How can a binder grip a surface where greasy side chains lie among charged arginines and glycine-rich loops? This site on a MoaD family protein from a Candidatus Bathyarchaeota archaeon asks a nanobody to cover nonpolar patches while accommodating charges and exposed backbone. All structures and binding effects here come from computation, and none has been measured in a laboratory.

Target sequence: MSVRVRVLLHANFRETVGKREIIEEINSNSTLRDILDKLAQKYGRDFKQIVDPGTGAISLEFLVSINGRIMRDANVKLNNDDVLILSIPVGGG

Starting nanobody: QVQLQESGGGLVQPGGSLRLSCAASGSFVSYYLMGWYRQPPGKQREWVATILTDGPTYYADSVKGRFAISRDNAKNTVYLQMNDLKPEDTAVYYCNAQSYYSSSWGQGTQVTVSS

Numbering is sequential along each chain, without an antibody numbering scheme. Substitutions are always in the binder, and each variant is built on and compared with the incumbent, the best design so far.

## Trimming position 101

What does Y101S do in CDR3?

Result: Predicted binding is about unchanged, and the starting design remains the incumbent. The tyrosine only grazes target R72 and G93, and serine still grazes R72, so the ring seems to contribute little here.

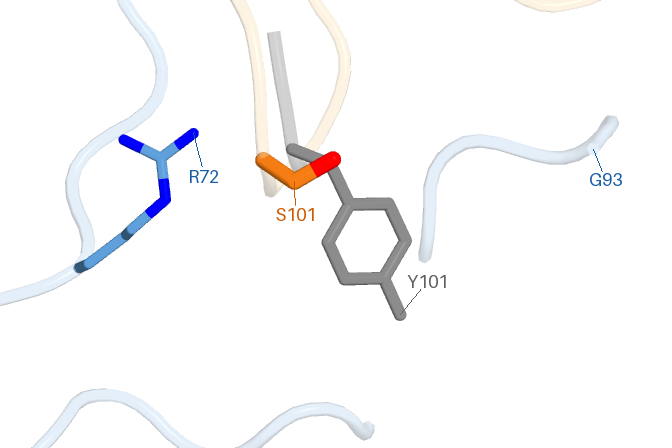
Y101S near target R72 and G93, with the old side chain gray, the new one orange and target residues blue. In every panel, a dashed line is a polar contact in that particular model; a bond that most other predictions lack is treated as absent in the text.

## Asparagines in CDR2

How do L52N and P56N fare together?

Result: The variant is predicted to bind much worse and is dropped. Binder L52 and P56 both rest against target H10, whereas the variant has no reliable pose. Losing nonpolar cover for the histidine is a plausible cause, though the two effects cannot be separated.

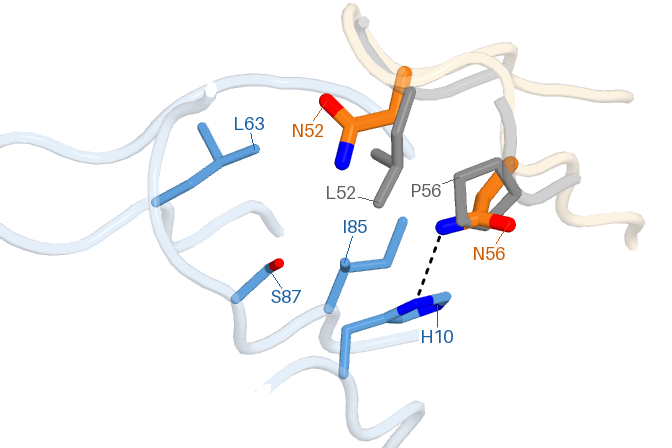
L52N and P56N with target H10, L63, I85 and S87.

## Tryptophan and proline

What follows from L52W with D54P?

Result: The pair is expected to hurt and is not kept. Originally, binder L52 contacts target H10, while binder D54 hydrogen-bonds to H10 and lies against target V90. The variant cannot be placed confidently. Tryptophan may be too large, or proline may cost the hydrogen bond and distort the loop.

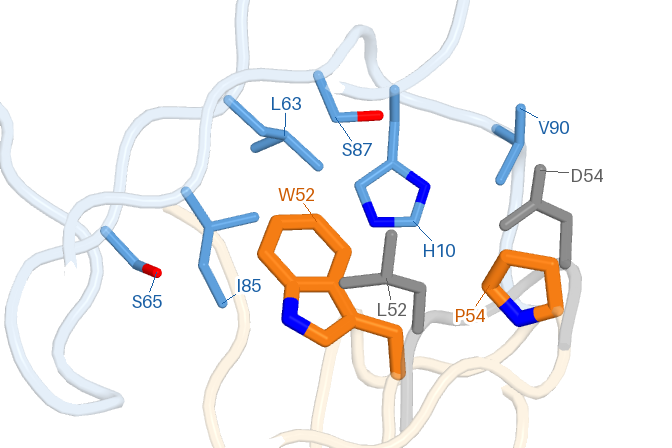
L52W and D54P among target H10, L63, I85 and V90.

## Arginines in CDR2 and CDR3

What happens with Y58R and Y101R?

Result: Much worse binding is predicted, so the incumbent stays. Binder Y58 covers target L8 and I85, and binder Y101 brushes target R72 and G93. No dependable pose emerges for the variant, but positive charge may suit neither a greasy patch nor the neighborhood of another arginine.

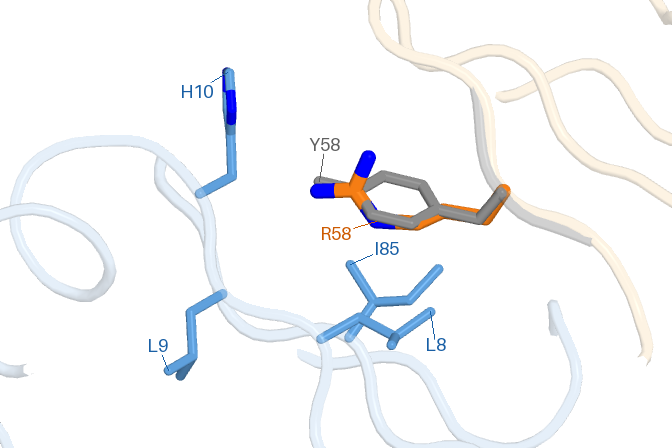
Y58R near target L8, H10 and I85, with the variant laid onto the earlier pose.

## Glutamine at 52

What does L52Q do by itself?

Result: This substitution is expected to hurt badly and is discarded. Leucine's contact with target H10 gives way to an uncertain pose. Since glutamine is of broadly similar size, the loss suggests that this position needs nonpolar character.

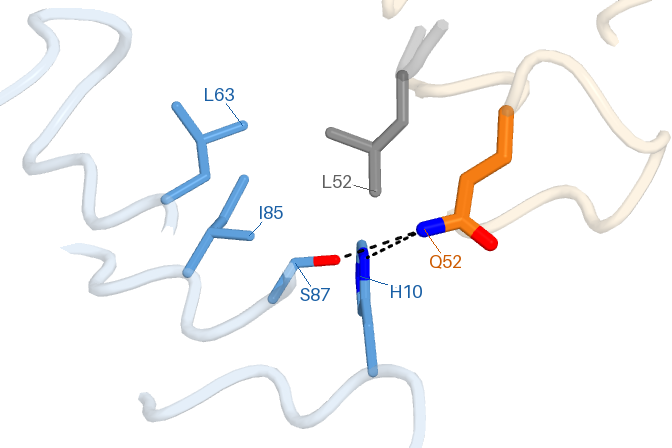
L52Q with target H10, L63, I85 and S87.

## Exchanging tyrosines

How does Y58H combine with Y100R?

Result: The variant is predicted to bind worse and is set aside. Binder H58 keeps the tyrosine's contacts with target L8 and I85. Binder R100 lies against target L60 and P89, but loses the packing on I70 and R72 and the hydrogen bonds to F62 and R72. That points toward position 100, without isolating it.

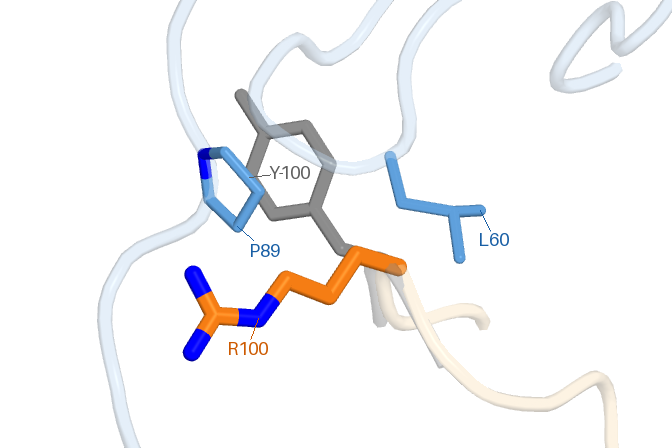
Y100R beside target L60 and P89, with the old binder laid onto the new pose.

## Phenylalanine and valine

What comes of L52F with Y58V?

Result: The pair is expected to help, and this variant becomes the incumbent. Binder F52 retains target H10 and also reaches L63 and I85, while the smaller V58 still covers target L8 and I85. Elsewhere, binder Y100 gains contact with target L63, and binder T53 loses its hydrogen bond to the backbone of target V90. A closer nonpolar fit may explain the gain, but neither substitution can claim it alone.

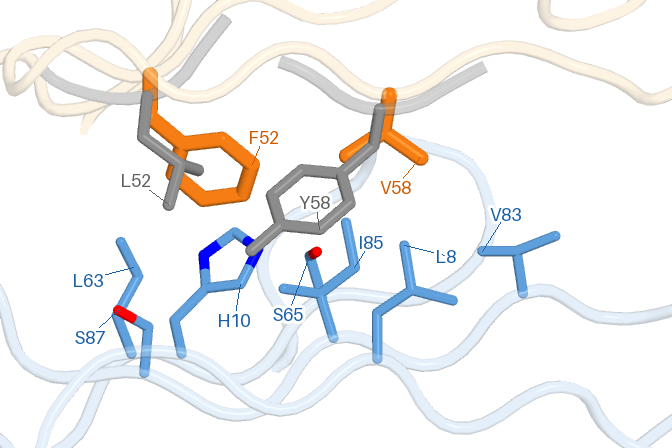
L52F and Y58V with target L8, H10, L63 and I85.

## Aromatics in CDR3

What do Y100W and Y101F do?

Result: Together they are expected to hurt severely, and neither is kept. Binder W100 retains target P89 and its backbone hydrogen bond to R72, but loses L60, L63, I70 and the bond to the F62 backbone. Position 101 stays peripheral, so a poor fit of the bulky indole is the likelier explanation.

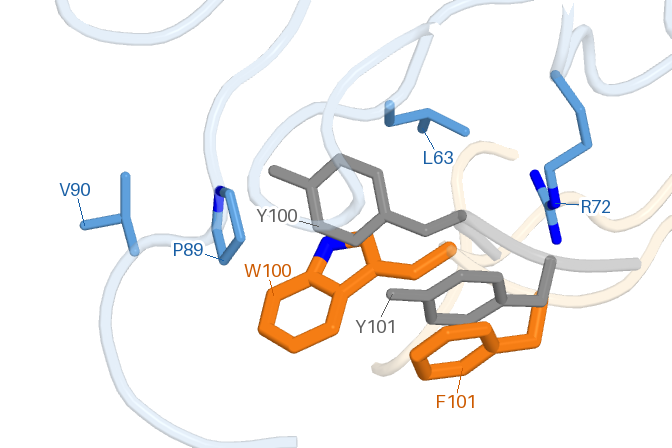
Y100W and Y101F near target L63, R72, P89 and V90, with the old binder laid onto the new pose.

## Isoleucine at 100

How does Y100I fare?

Result: It is predicted to bind better and takes over as the incumbent. Isoleucine gives up target L60, I70 and the hydrogen bond to the F62 backbone. It packs against F62 itself, keeps L63 and P89, and preserves its own backbone bond to R72. A compact, branched side chain apparently suits this hydrophobic patch well enough to outweigh a lost hydrogen bond.

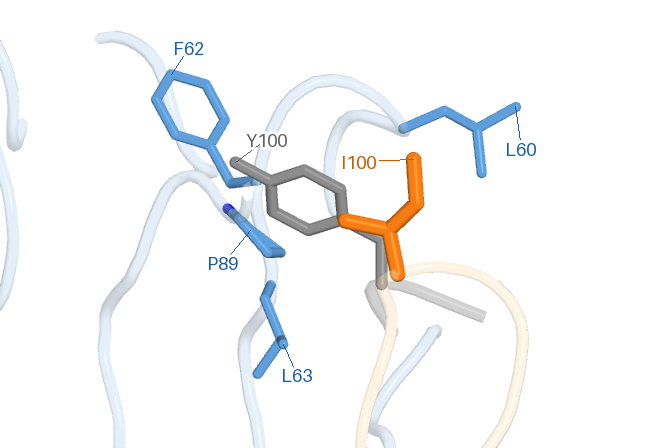
Y100I with target L60, F62, L63 and P89, with the old binder laid onto the new pose.

## A hydroxyl in CDR1

What is the effect of Y31F?

Result: Removing the hydroxyl is expected to hurt, so the tyrosine stays. Y31 rests on target G92, which phenylalanine only skims, and binder I100 loses contact with target F62. The contacts do not reveal why so small a change matters.

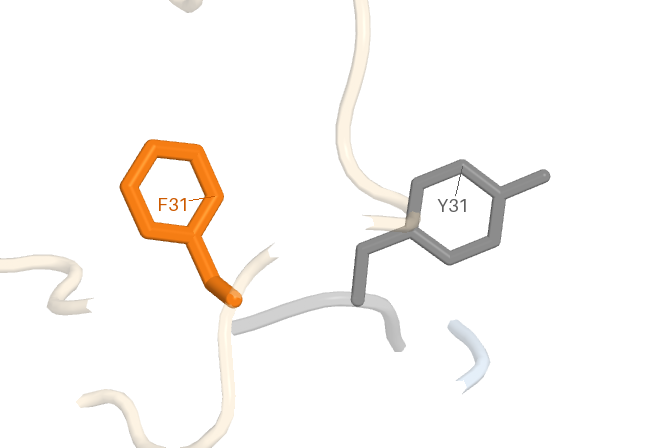
Y31F, with the old binder laid onto the new pose and no target residue close enough to be drawn.

## Positions 52 and 57

What happens when F52H accompanies T57W?

Result: The variant is predicted to bind far worse and is rejected. In the incumbent's model, binder F52 lies against target H10; histidine meets L63 instead. Binder W57 makes a backbone hydrogen bond to target R20, which threonine merely brushes. The pose shifts, with binder L33 trading target I85 for I70 and binder Y37 losing its packing on target N67 and G68. Polarity at 52 may again be unwelcome, though the tryptophan could share the blame.

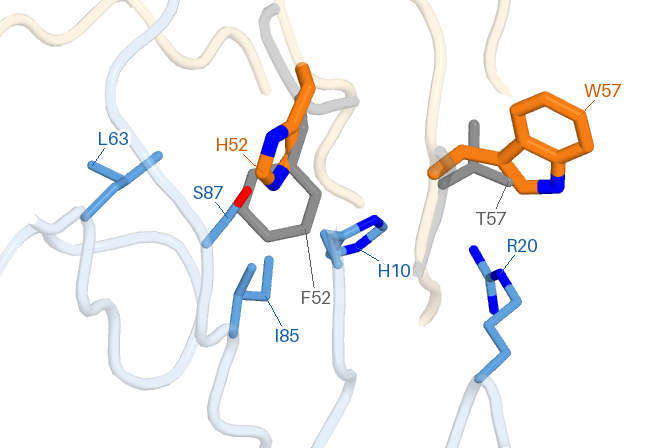
F52H and T57W with target H10, R20, L63 and I85, with the old binder laid onto the new pose.

## Leucine at 54

What does D54L do?

Result: Predicted binding is much worse, and the aspartate is retained. Binder D54 hydrogen-bonds to target H10 and, in the incumbent, forms a salt bridge with target R14. Leucine still touches H10 but can make neither polar interaction, which suggests that the carboxylate matters more than simple contact.

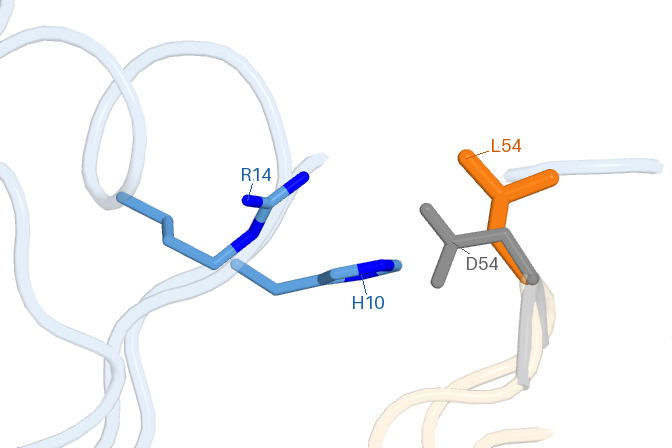
D54L beside target H10 and R14.

## Positions 31 and 50

How do Y31S and T50I fare together?

Result: They are expected to make little difference, and the incumbent stands. Binder I50 packs against target L8 and I85, which threonine scarcely reaches. However, binder S31 lets go of target G92, binder V58 loses target L8, and binder D54 loses its salt bridge to target R14. The gains and losses may cancel.

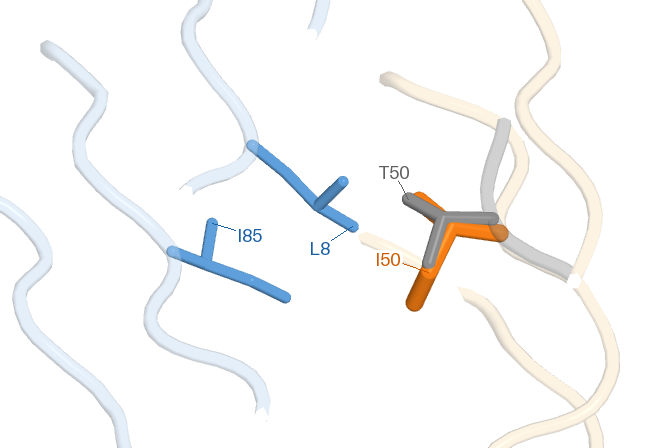
T50I beside target L8 and I85.

## Asparagine and glutamate

What follows from Y31N with P56E?

Result: This variant is predicted to bind better and becomes the incumbent. Binder N31 keeps the contact with target G92. Proline at 56 hardly reaches target R14 and R20, whereas glutamate lies against both and forms salt bridges with them. Charge pairing is the likely benefit, although P56E is not tested alone.

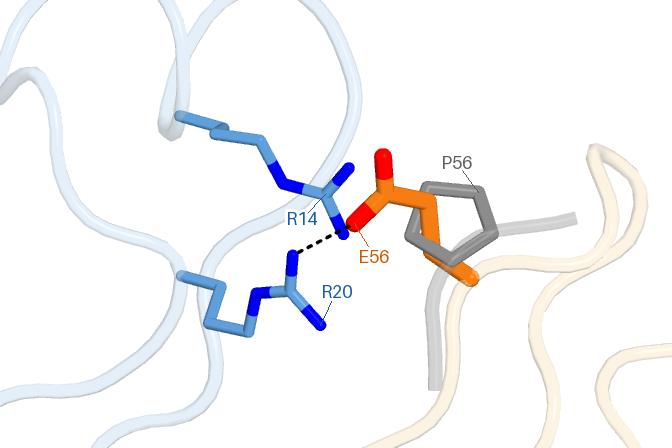
P56E with target R14 and R20.

## Leucine at 52

What does the reversion F52L do?

Result: Predicted binding hardly changes, and F52 stays. Leucine keeps target H10 and adds I85. The pose shifts, moving binder L33 from target L63 and I85 to I70, and binder Y37 from target N67 to R69. Either hydrophobic residue seems to serve at 52 in this background.

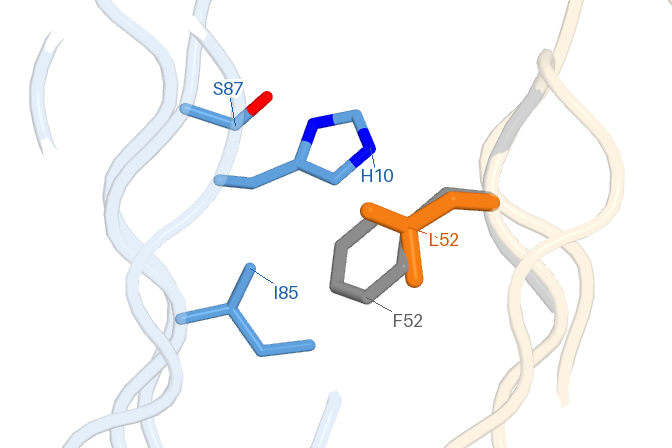
F52L with target H10, I85 and S87, with the old binder laid onto the new pose.

## Positions 28 and 103

What comes of F28L with S103G?

Result: The pair is expected neither to help nor to hurt appreciably, and is not adopted. Binder position 28 has no stable target contact either way. Glycine at 103 loses serine's hydrogen bond to the backbone of target G68 and only grazes I70. Binder F52 gains target I85 while binder I100 loses target F62. The serine's bond appears dispensable here.

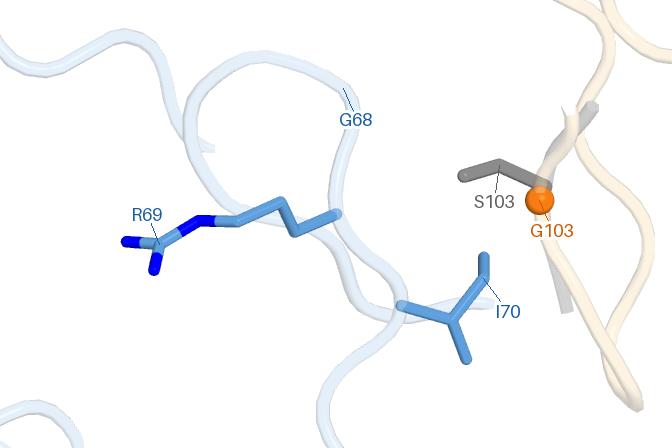
S103G near target G68, R69 and I70.

## Positions 33 and 101

How does L33R combine with Y101I?

Result: A large loss of binding is predicted, so the incumbent remains. Binder L33 covers target L63 and I85, and binder Y101 now rests on target L60. The variant has no trustworthy pose. Forcing a charge onto the nonpolar face at 33 is a reasonable suspect, though Y101I may contribute.

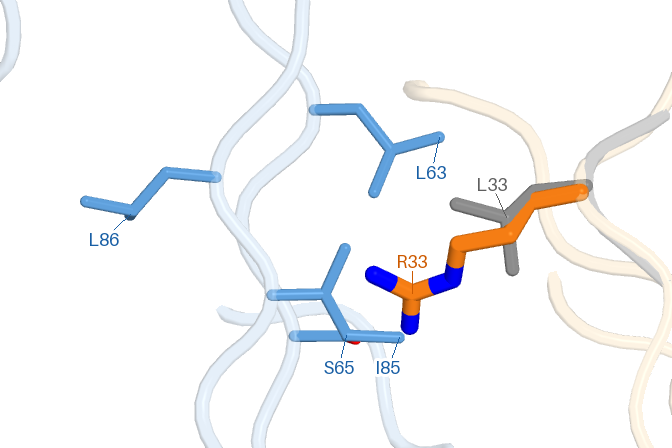
L33R near target L63, S65 and I85, with the variant laid onto the earlier pose.

## Rings at 53 and 100

What do T53Y and I100F do?

Result: The variant is predicted to bind worse and is not kept. Binder Y53 retains target V90, adds H10 and hydrogen-bonds to the I88 backbone. Binder F100 keeps target P89 and gains L60, but loses F62, L63 and the backbone bond to R72. The losses at 100 plausibly outweigh the gains at 53.

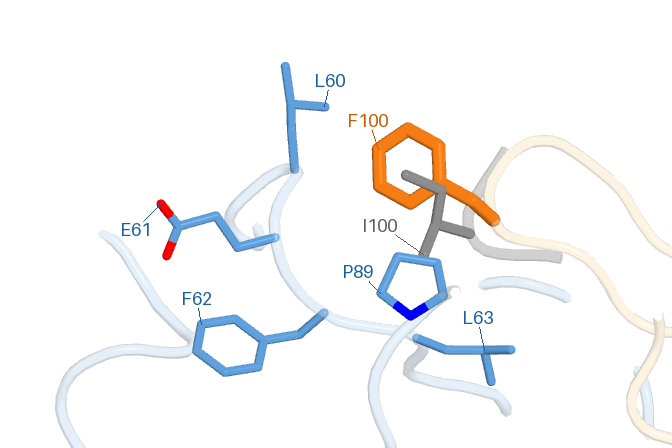
I100F with target L60, F62, L63 and P89.

## The resulting design

The best design carries Y31N, L52F, P56E, Y58V and Y100I. It is predicted to bind far better than the start, with a confidently modelled interface.

Final sequence: QVQLQESGGGLVQPGGSLRLSCAASGSFVSNYLMGWYRQPPGKQREWVATIFTDGETVYADSVKGRFAISRDNAKNTVYLQMNDLKPEDTAVYYCNAQSIYSSSWGQGTQVTVSS

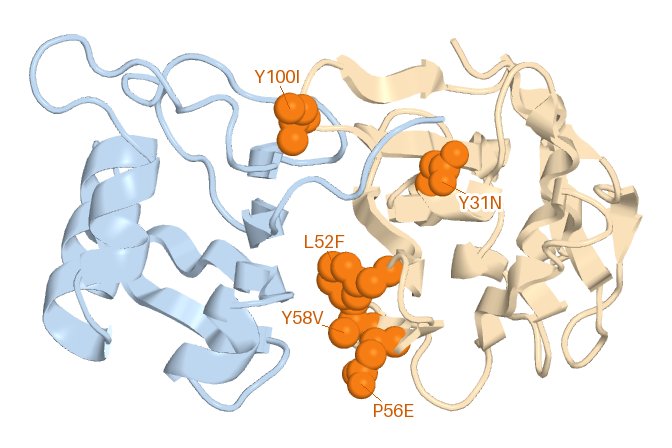
The final complex, with the target pale blue, the binder pale orange and side chains that differ from the start as orange spheres.

## What does this target want from a binder?

The predictions favor nonpolar side chains of fitting size over the target's hydrophobic face. Binder L33 covers target L63 and I85, phenylalanine or leucine at 52 meets target H10, and binder V58 and W47 cover target L8. At 100, isoleucine fits against target F62, L63 and P89 and is favored over tyrosine.

Beside that face, they favor acids. Binder D54 engages target H10 and R14, binder E56 pairs with target R14 and R20, and binder D61 pairs with target R6. Binder Y37, N96 and S103 hydrogen-bond to the backbone of target G68, and binder Q98 to target S65, though most of these bonds go untested.

The predictions argue against polar residues at 52, a greasy replacement for D54, and phenylalanine in place of tyrosine at 31. With less certainty, because the evidence comes from paired substitutions, they also disfavor tryptophan at 52, tryptophan or phenylalanine at 100, and added arginines facing this already arginine-rich site.